Interviewer: An arginine stands out from a short helix in this site, on a DUF971 domain-containing protein from Paraburkholderia. The target sequence is: MNTPLEVRNAPDALSLVWPSGETQRFAHADLRRACPCAACRSARLGGNTLEIAEAIRVREIAPMGYGVQLVFSDGHDRGIFPWRWFEQFDARR

The starting 91-residue minibinder is: DRRLRRRLRRALRRIYRRYLGHLREGRRDFEIFLDATVRKYMRLARGGRFSEDVIDQIADAYETHAIYAEGVSERIARRIMRDLRRELRRL

Computed backbone of the complex, before any changes:
Amino acid sequence: MNTPLEVRNAPDALSLVWPSGETQRFAHADLRRACPCAACRSARLGGNTLEIAEAIRVREIAPMGYGVQLVFSDGHDRGIFPWRWFEQFDARR
Amino acid sequence: DRRLRRRLRRALRRIYRRYLGHLREGRRDFEIFLDATVRKYMRLARGGRFSEDVIDQIADAYETHAIYAEGVSERIARRIMRDLRRELRRL
Repeated sequence: MNTPLEVRNAPDALSLVWPSGETQRFAHADLRRACPCAACRSARLGGNTLEIAEAIRVREIAPMGYGVQLVFSDGHDRGIFPWRWFEQFDARR
Repeated sequence: DRRLRRRLRRALRRIYRRYLGHLREGRRDFEIFLDATVRKYMRLARGGRFSEDVIDQIADAYETHAIYAEGVSERIARRIMRDLRRELRRL
């Protein structure tokens, strides 16, 4: 499993640095919109558009060996993002 | 509680063998997931048991792993979640 060297929470984005030297940067709202938890996936598959405030922030980062749990400022805490999720995600969407 | 921990690990492994064990080189990634999941959710056990909310959290984490790390379909992932909930309620 490929694991990032660094995960940094900035006021406007979450940044990851990979062993390859590649870096990723995600707006906090993009992470919230793309949350992989069962409820969020079900909502997207059902065609429900999630209205997420652009002011939303990642409030807490909890590492878990295979990924990271993100707690958002709207109280959403079900999102555990596997490192493989980040490798597959298009940062523009 | 060693007994609950052992039974949790066995349940997670049983579901893995049933749905995921024939898939490619996922075994090492699963063991990392397993260890992290057991560590996290054993802290939430009360009276040697898991509440329904904790069972839902475990199943959610497992489904997410199955989809994004193992590449299973949404339909298979929902079946995993349902069967895992049943297993966890019997602990």

What meets that arginine?

Designer: That is the target's R41, and binder E63, T64, I67, Y68 and E74 surround it. The binder's second helix lies across target M64, G65 and Y66, while its third runs from target R78 to W85. All structures and binding effects here come from computation, not measurement.

Interviewer: With the starting binder as our template, take A69→T. Binder A69 only grazes target R84. Is the change tolerated without loss of affinity?

Designer: Yes, predicted affinity is about the same. Threonine packs against R84, while binder I32 loses contact with target M1. The small gain and loss may cancel, and the template stays.

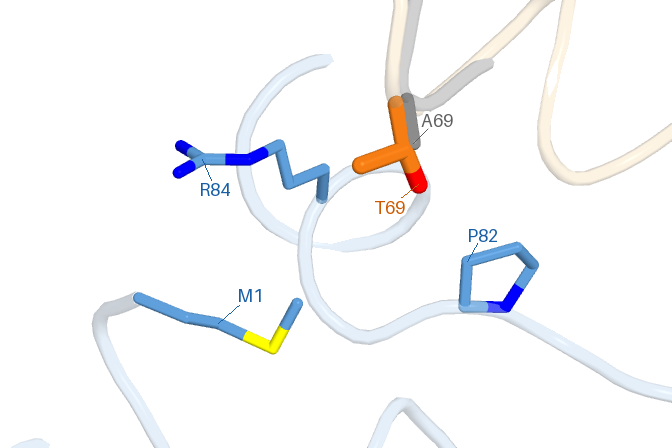
A69→T beside target M1, P82 and R84, with the old side chain gray, the new one orange and target residues blue. Dashes in these pictures mark polar contacts in a single prediction; a bond that most other predictions lack is treated as absent in the text.

Interviewer: Binder E74, in the fourth helix, forms a salt bridge with target R41 and rests on L45. How would E74→Q fare?

Designer: Likely on par with the template. Glutamine keeps the L45 contact but gives up the salt bridge. That charge pair seems dispensable, perhaps because binder E63 also pairs with R41.

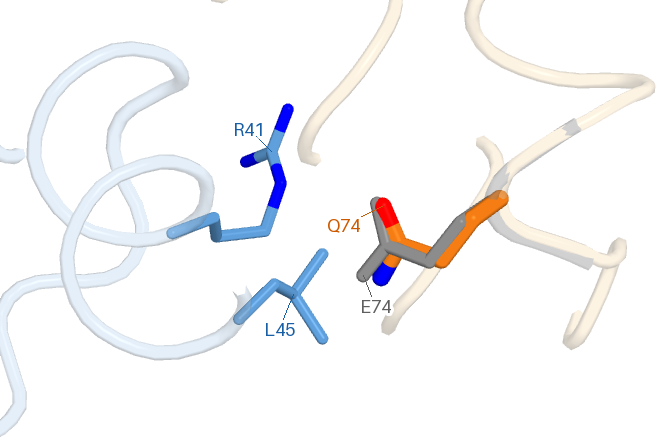
E74→Q with target R41 and L45.

Interviewer: Binder A36, in the second helix, sits against target M64 and Y66. Is A36→Q likely to gain or lose affinity?

Designer: It is predicted to lose affinity. Glutamine touches the same two residues, so the contacts alone don't explain it. A long polar side chain may fit poorly where the helix comes so close to the target.

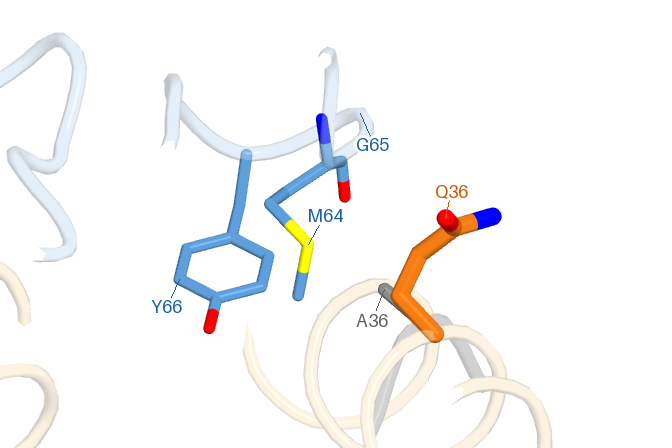
A36→Q with target M64, G65 and Y66.

Interviewer: Binder Y68 packs against target P36, R41 and W85, with a backbone hydrogen bond to Q88. Should I prioritize Y68→L?

Designer: No, predicted binding falls sharply. Leucine touches P36, P82 and W85, but the R41 contact and the Q88 bond are gone, and binder D29 stops packing on target M1. Leucine may seat this end of the helix differently, so hydrophobicity alone is not enough.

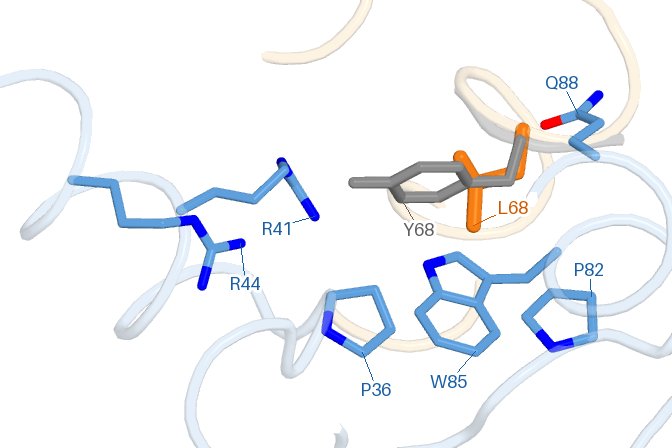
Y68→L with target P36, R41, R44, P82, W85 and Q88.

Interviewer: Binder Q57 lies against target R78. Is Q57→A tolerated?

Designer: Yes, with predicted affinity essentially unchanged. Alanine hardly reaches R78, which suggests the glutamine's packing contributes little. The template keeps Q57.

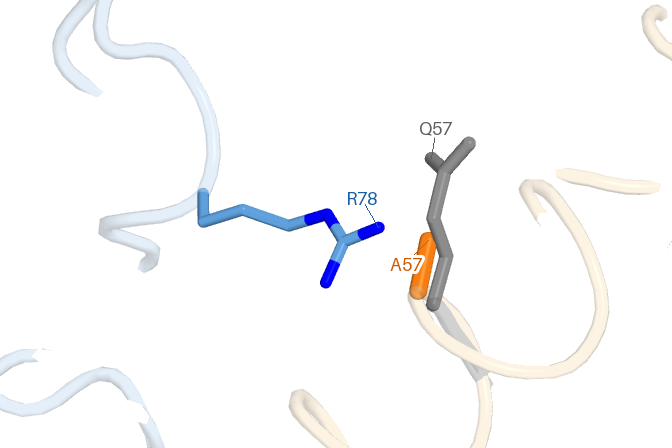
Q57→A with target R78.

Interviewer: Binder K40 packs on target M64 and hydrogen-bonds to Q69. How would a binder carrying K40→S compare?

Designer: Likely far worse than the template. The prediction settles on no reliable bound arrangement, so I can't describe new contacts. Lysine offers a long carbon chain for packing and an amine for hydrogen bonding, and serine is presumably too short to do either job here.

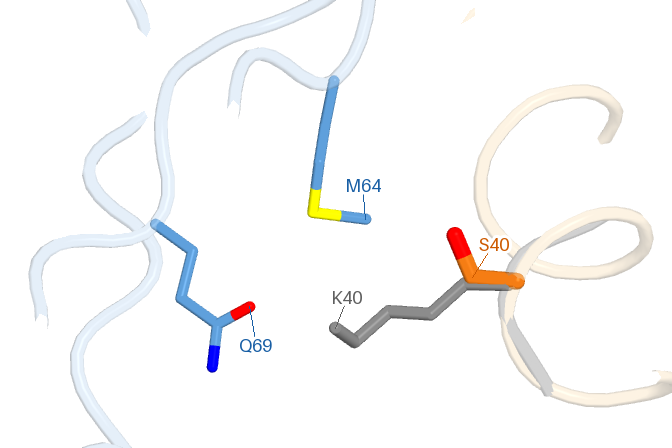
K40→S laid onto the earlier design's pose, with target M64 and Q69.

Interviewer: Binder E63 both packs against target R41 and forms a salt bridge with it. Does E63→D gain or lose affinity?

Designer: Likely neither; predicted affinity holds. The shorter aspartate keeps the salt bridge and drops the packing, while binder E74 now packs on R41. The neighbor may compensate, and the template is unchanged.

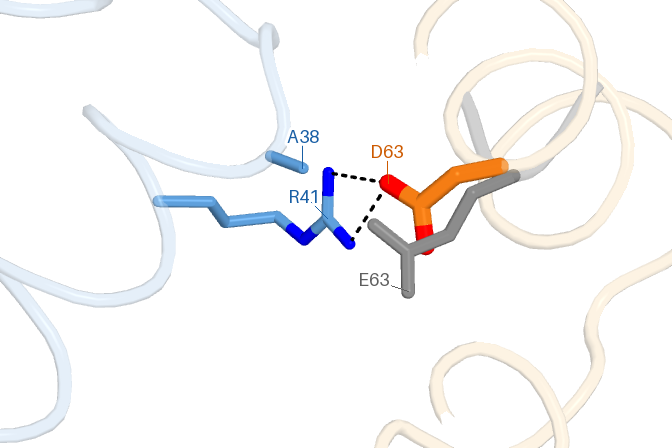
E63→D with target A38 and R41.

Interviewer: Back to binder Y68, with its contacts to target P36, R41, W85 and Q88. Should I prioritize Y68→I?

Designer: There is no particular reason to, as predicted binding matches the tyrosine template. Isoleucine packs on P82, R84 and W85 and keeps the backbone bond to Q88. Both it and leucine give up R41, so that loss alone can't explain leucine's result. Side-chain shape, and whether it preserves the Q88 bond, may matter more.

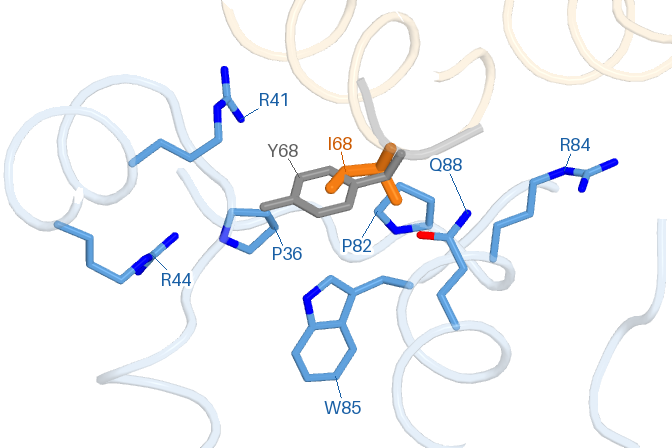
Y68→I with target P36, R41, R44, P82, R84, W85 and Q88.

Interviewer: Binder H65, in the third helix, makes no consistent contact with the target. Is H65→F tolerated?

Designer: Yes, and predicted affinity even improves. Phenylalanine packs on target Y66, which binder I32, F33 and A36 already touch. A nonpolar ring probably extends that cluster in a way the more polar histidine does not. This design becomes the template.

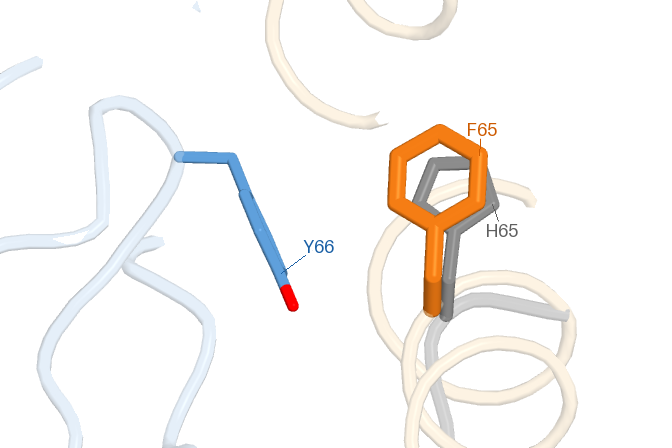
H65→F with target Y66.

Interviewer: On that template, binder E63 still has its packing and salt bridge with target R41. How would E63→S fare?

Designer: Likely better than the template. Serine hydrogen-bonds to R41. Binder I67 loses its R41 contact, but E74 gains packing on target R41 and L45, and K40 reaches target I80. A small polar group may let the surfaces settle together, outweighing the lost charge pair. The template now carries H65→F/E63→S.

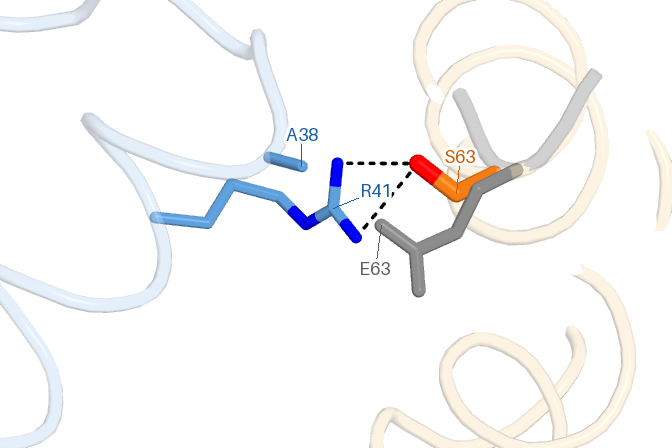
E63→S with target A38 and R41.

Interviewer: Binder G26 sits in a loop, without any lasting target contact. Would G26→S gain or lose affinity?

Designer: Probably neither, by the predictions. Serine makes no stable contact either, and the loop apparently does not need glycine's flexibility. The template keeps G26.

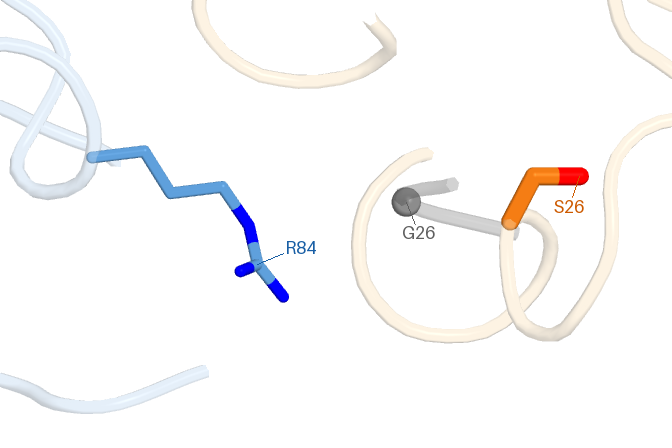
G26→S with target R84.

Interviewer: Consider binder A36 again, against target M64 and Y66. Is A36→S one to prioritize?

Designer: Not especially; expected binding is about level. Serine keeps both contacts and adds a hydrogen bond to the backbone of target G65, with no clear benefit. Taken with the glutamine result, this suggests size matters more than polarity here. Alanine stays.

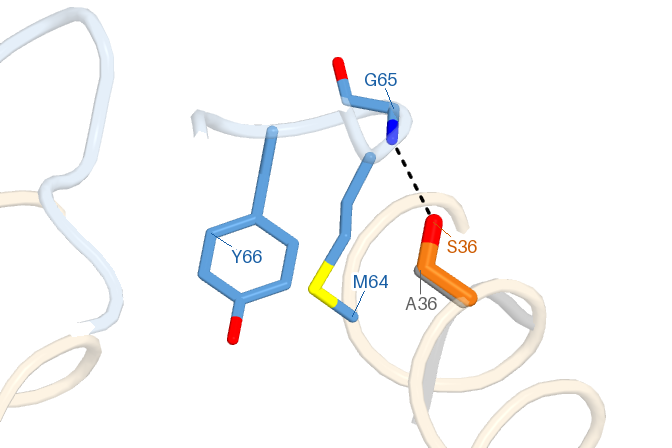
A36→S with target M64, G65 and Y66.

Interviewer: Binder A61 just brushes target Y66 and I80. Is A61→R tolerated without loss of affinity?

Designer: No, the prediction is a loss. Arginine hydrogen-bonds to the backbone of target D77 and R78 and packs on I80, but binder K40 loses its own I80 contact. The bulky side chain may crowd that lysine and put like charges close together. Extra bonds need not mean a better fit.

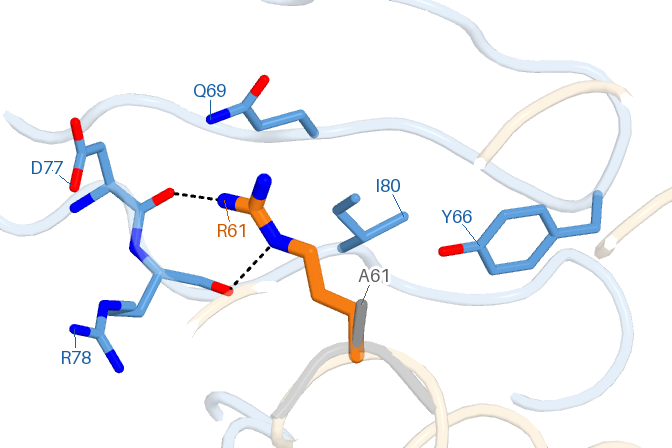
A61→R with target Y66, Q69, D77, R78 and I80.

Interviewer: Binder D1, at the start of the chain, has no regular contact with the target. How would D1→N compare?

Designer: Likely level with the template. Asparagine also stays clear of the target, so removing this distant charge seems to matter little.

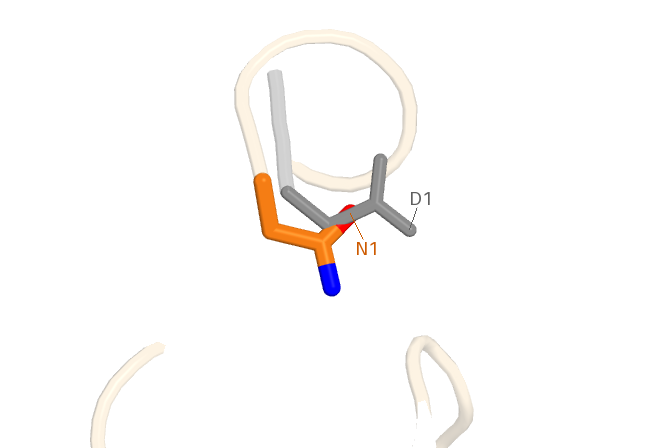
D1→N, with no target residue close enough to draw.

Interviewer: Binder D53 forms a salt bridge with target R78. Is D53→E likely to gain or lose affinity?

Designer: Predicted affinity holds. Glutamate makes the same salt bridge, and the flexible arginine can probably accommodate either length. D53 remains in the template.

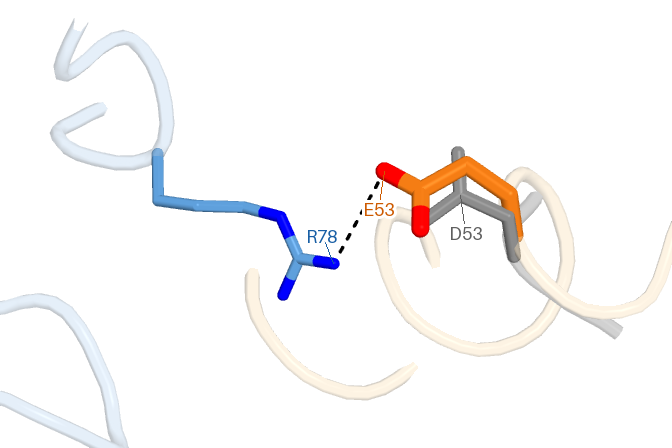
D53→E with target R78.

Interviewer: Binder S63 hydrogen-bonds to target R41. Should I prioritize S63→Q?

Designer: No, predicted binding falls. Glutamine still bonds to R41 and adds packing on target A38, but binder T64 loses its hydrogen bond to R41 and K40 leaves target I80. Serine leads glutamate and glutamine, and aspartate only matches glutamate, so I infer that a very small side chain suits this spot.

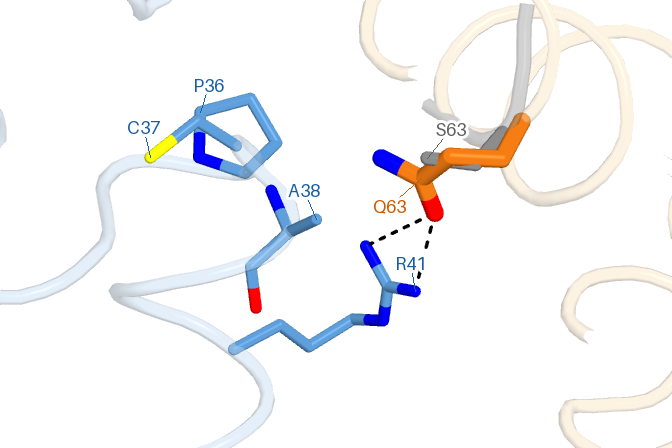
S63→Q with target P36, C37, A38 and R41.

Interviewer: Binder F33 packs on target Y66. Is F33→I tolerated?

Designer: No, it is expected to cost affinity. Isoleucine still touches Y66, and binder I67 regains target R41, but I32 loses target G65 and Y66, and A36 loses M64. The flat ring probably helps hold the whole second helix against this target loop.

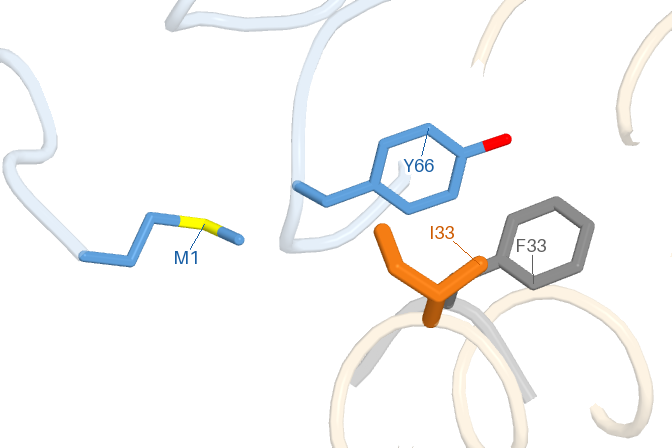
F33→I with target M1 and Y66.

Interviewer: Binder A69 is still only lightly in touch with target R84. How would A69→V fare?

Designer: Likely on par with the template. Valine packs on target P82 and R84, while binder K40 loses target I80. As with threonine, a local gain comes with a loss elsewhere, and alanine stays.

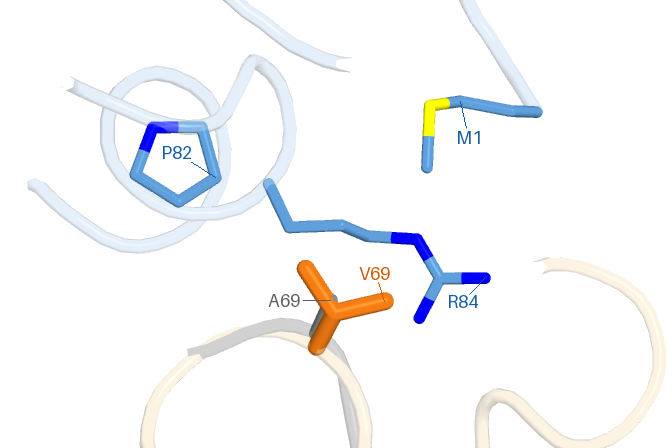
A69→V with target M1, P82 and R84.

Interviewer: Which design is best overall?

Designer: The one carrying H65→F/E63→S, which is predicted to bind far better than the starting binder, with a confidently modelled interface. In it, binder D60 also forms a salt bridge with target R78, and M81 packs on target A38. Its sequence is: DRRLRRRLRRALRRIYRRYLGHLREGRRDFEIFLDATVRKYMRLARGGRFSEDVIDQIADAYSTFAIYAEGVSERIARRIMRDLRRELRRL

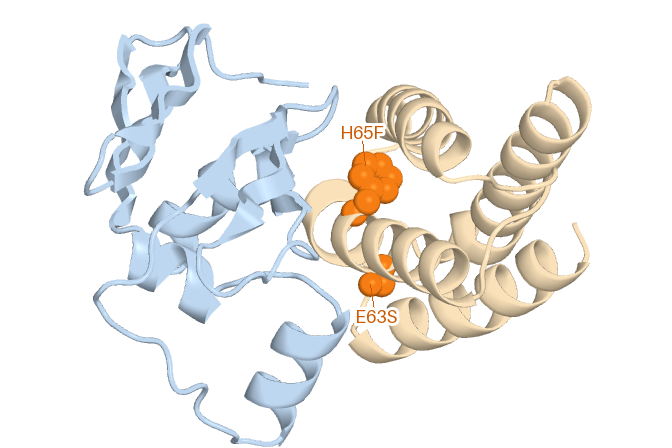
The whole final complex, with the target pale blue, the binder pale orange and the side chains that differ from the start as orange spheres.

Interviewer: So what does this target want from a binder?

Designer: The predictions favor aromatic packing on target Y66, from phenylalanines at binder positions 33 and 65, with a small residue such as alanine or serine at 36. They favor lysine at 40, reaching target M64, Q69 and I80. Beside target R41 they prefer serine at 63, alongside the hydrogen bond from binder T64. At 68, tyrosine or isoleucine serves, each packing on target W85 and keeping the backbone bond to Q88. Binder positions 1, 26, 53, 57, 69 and 74 accept the changes tried, without predicted gain.

The things to avoid are glutamine at 36 or 63, arginine at 61, serine at 40, isoleucine at 33 and leucine at 68. In these models, a side chain that lets its neighbors sit well appears to count for more than one that simply adds contacts.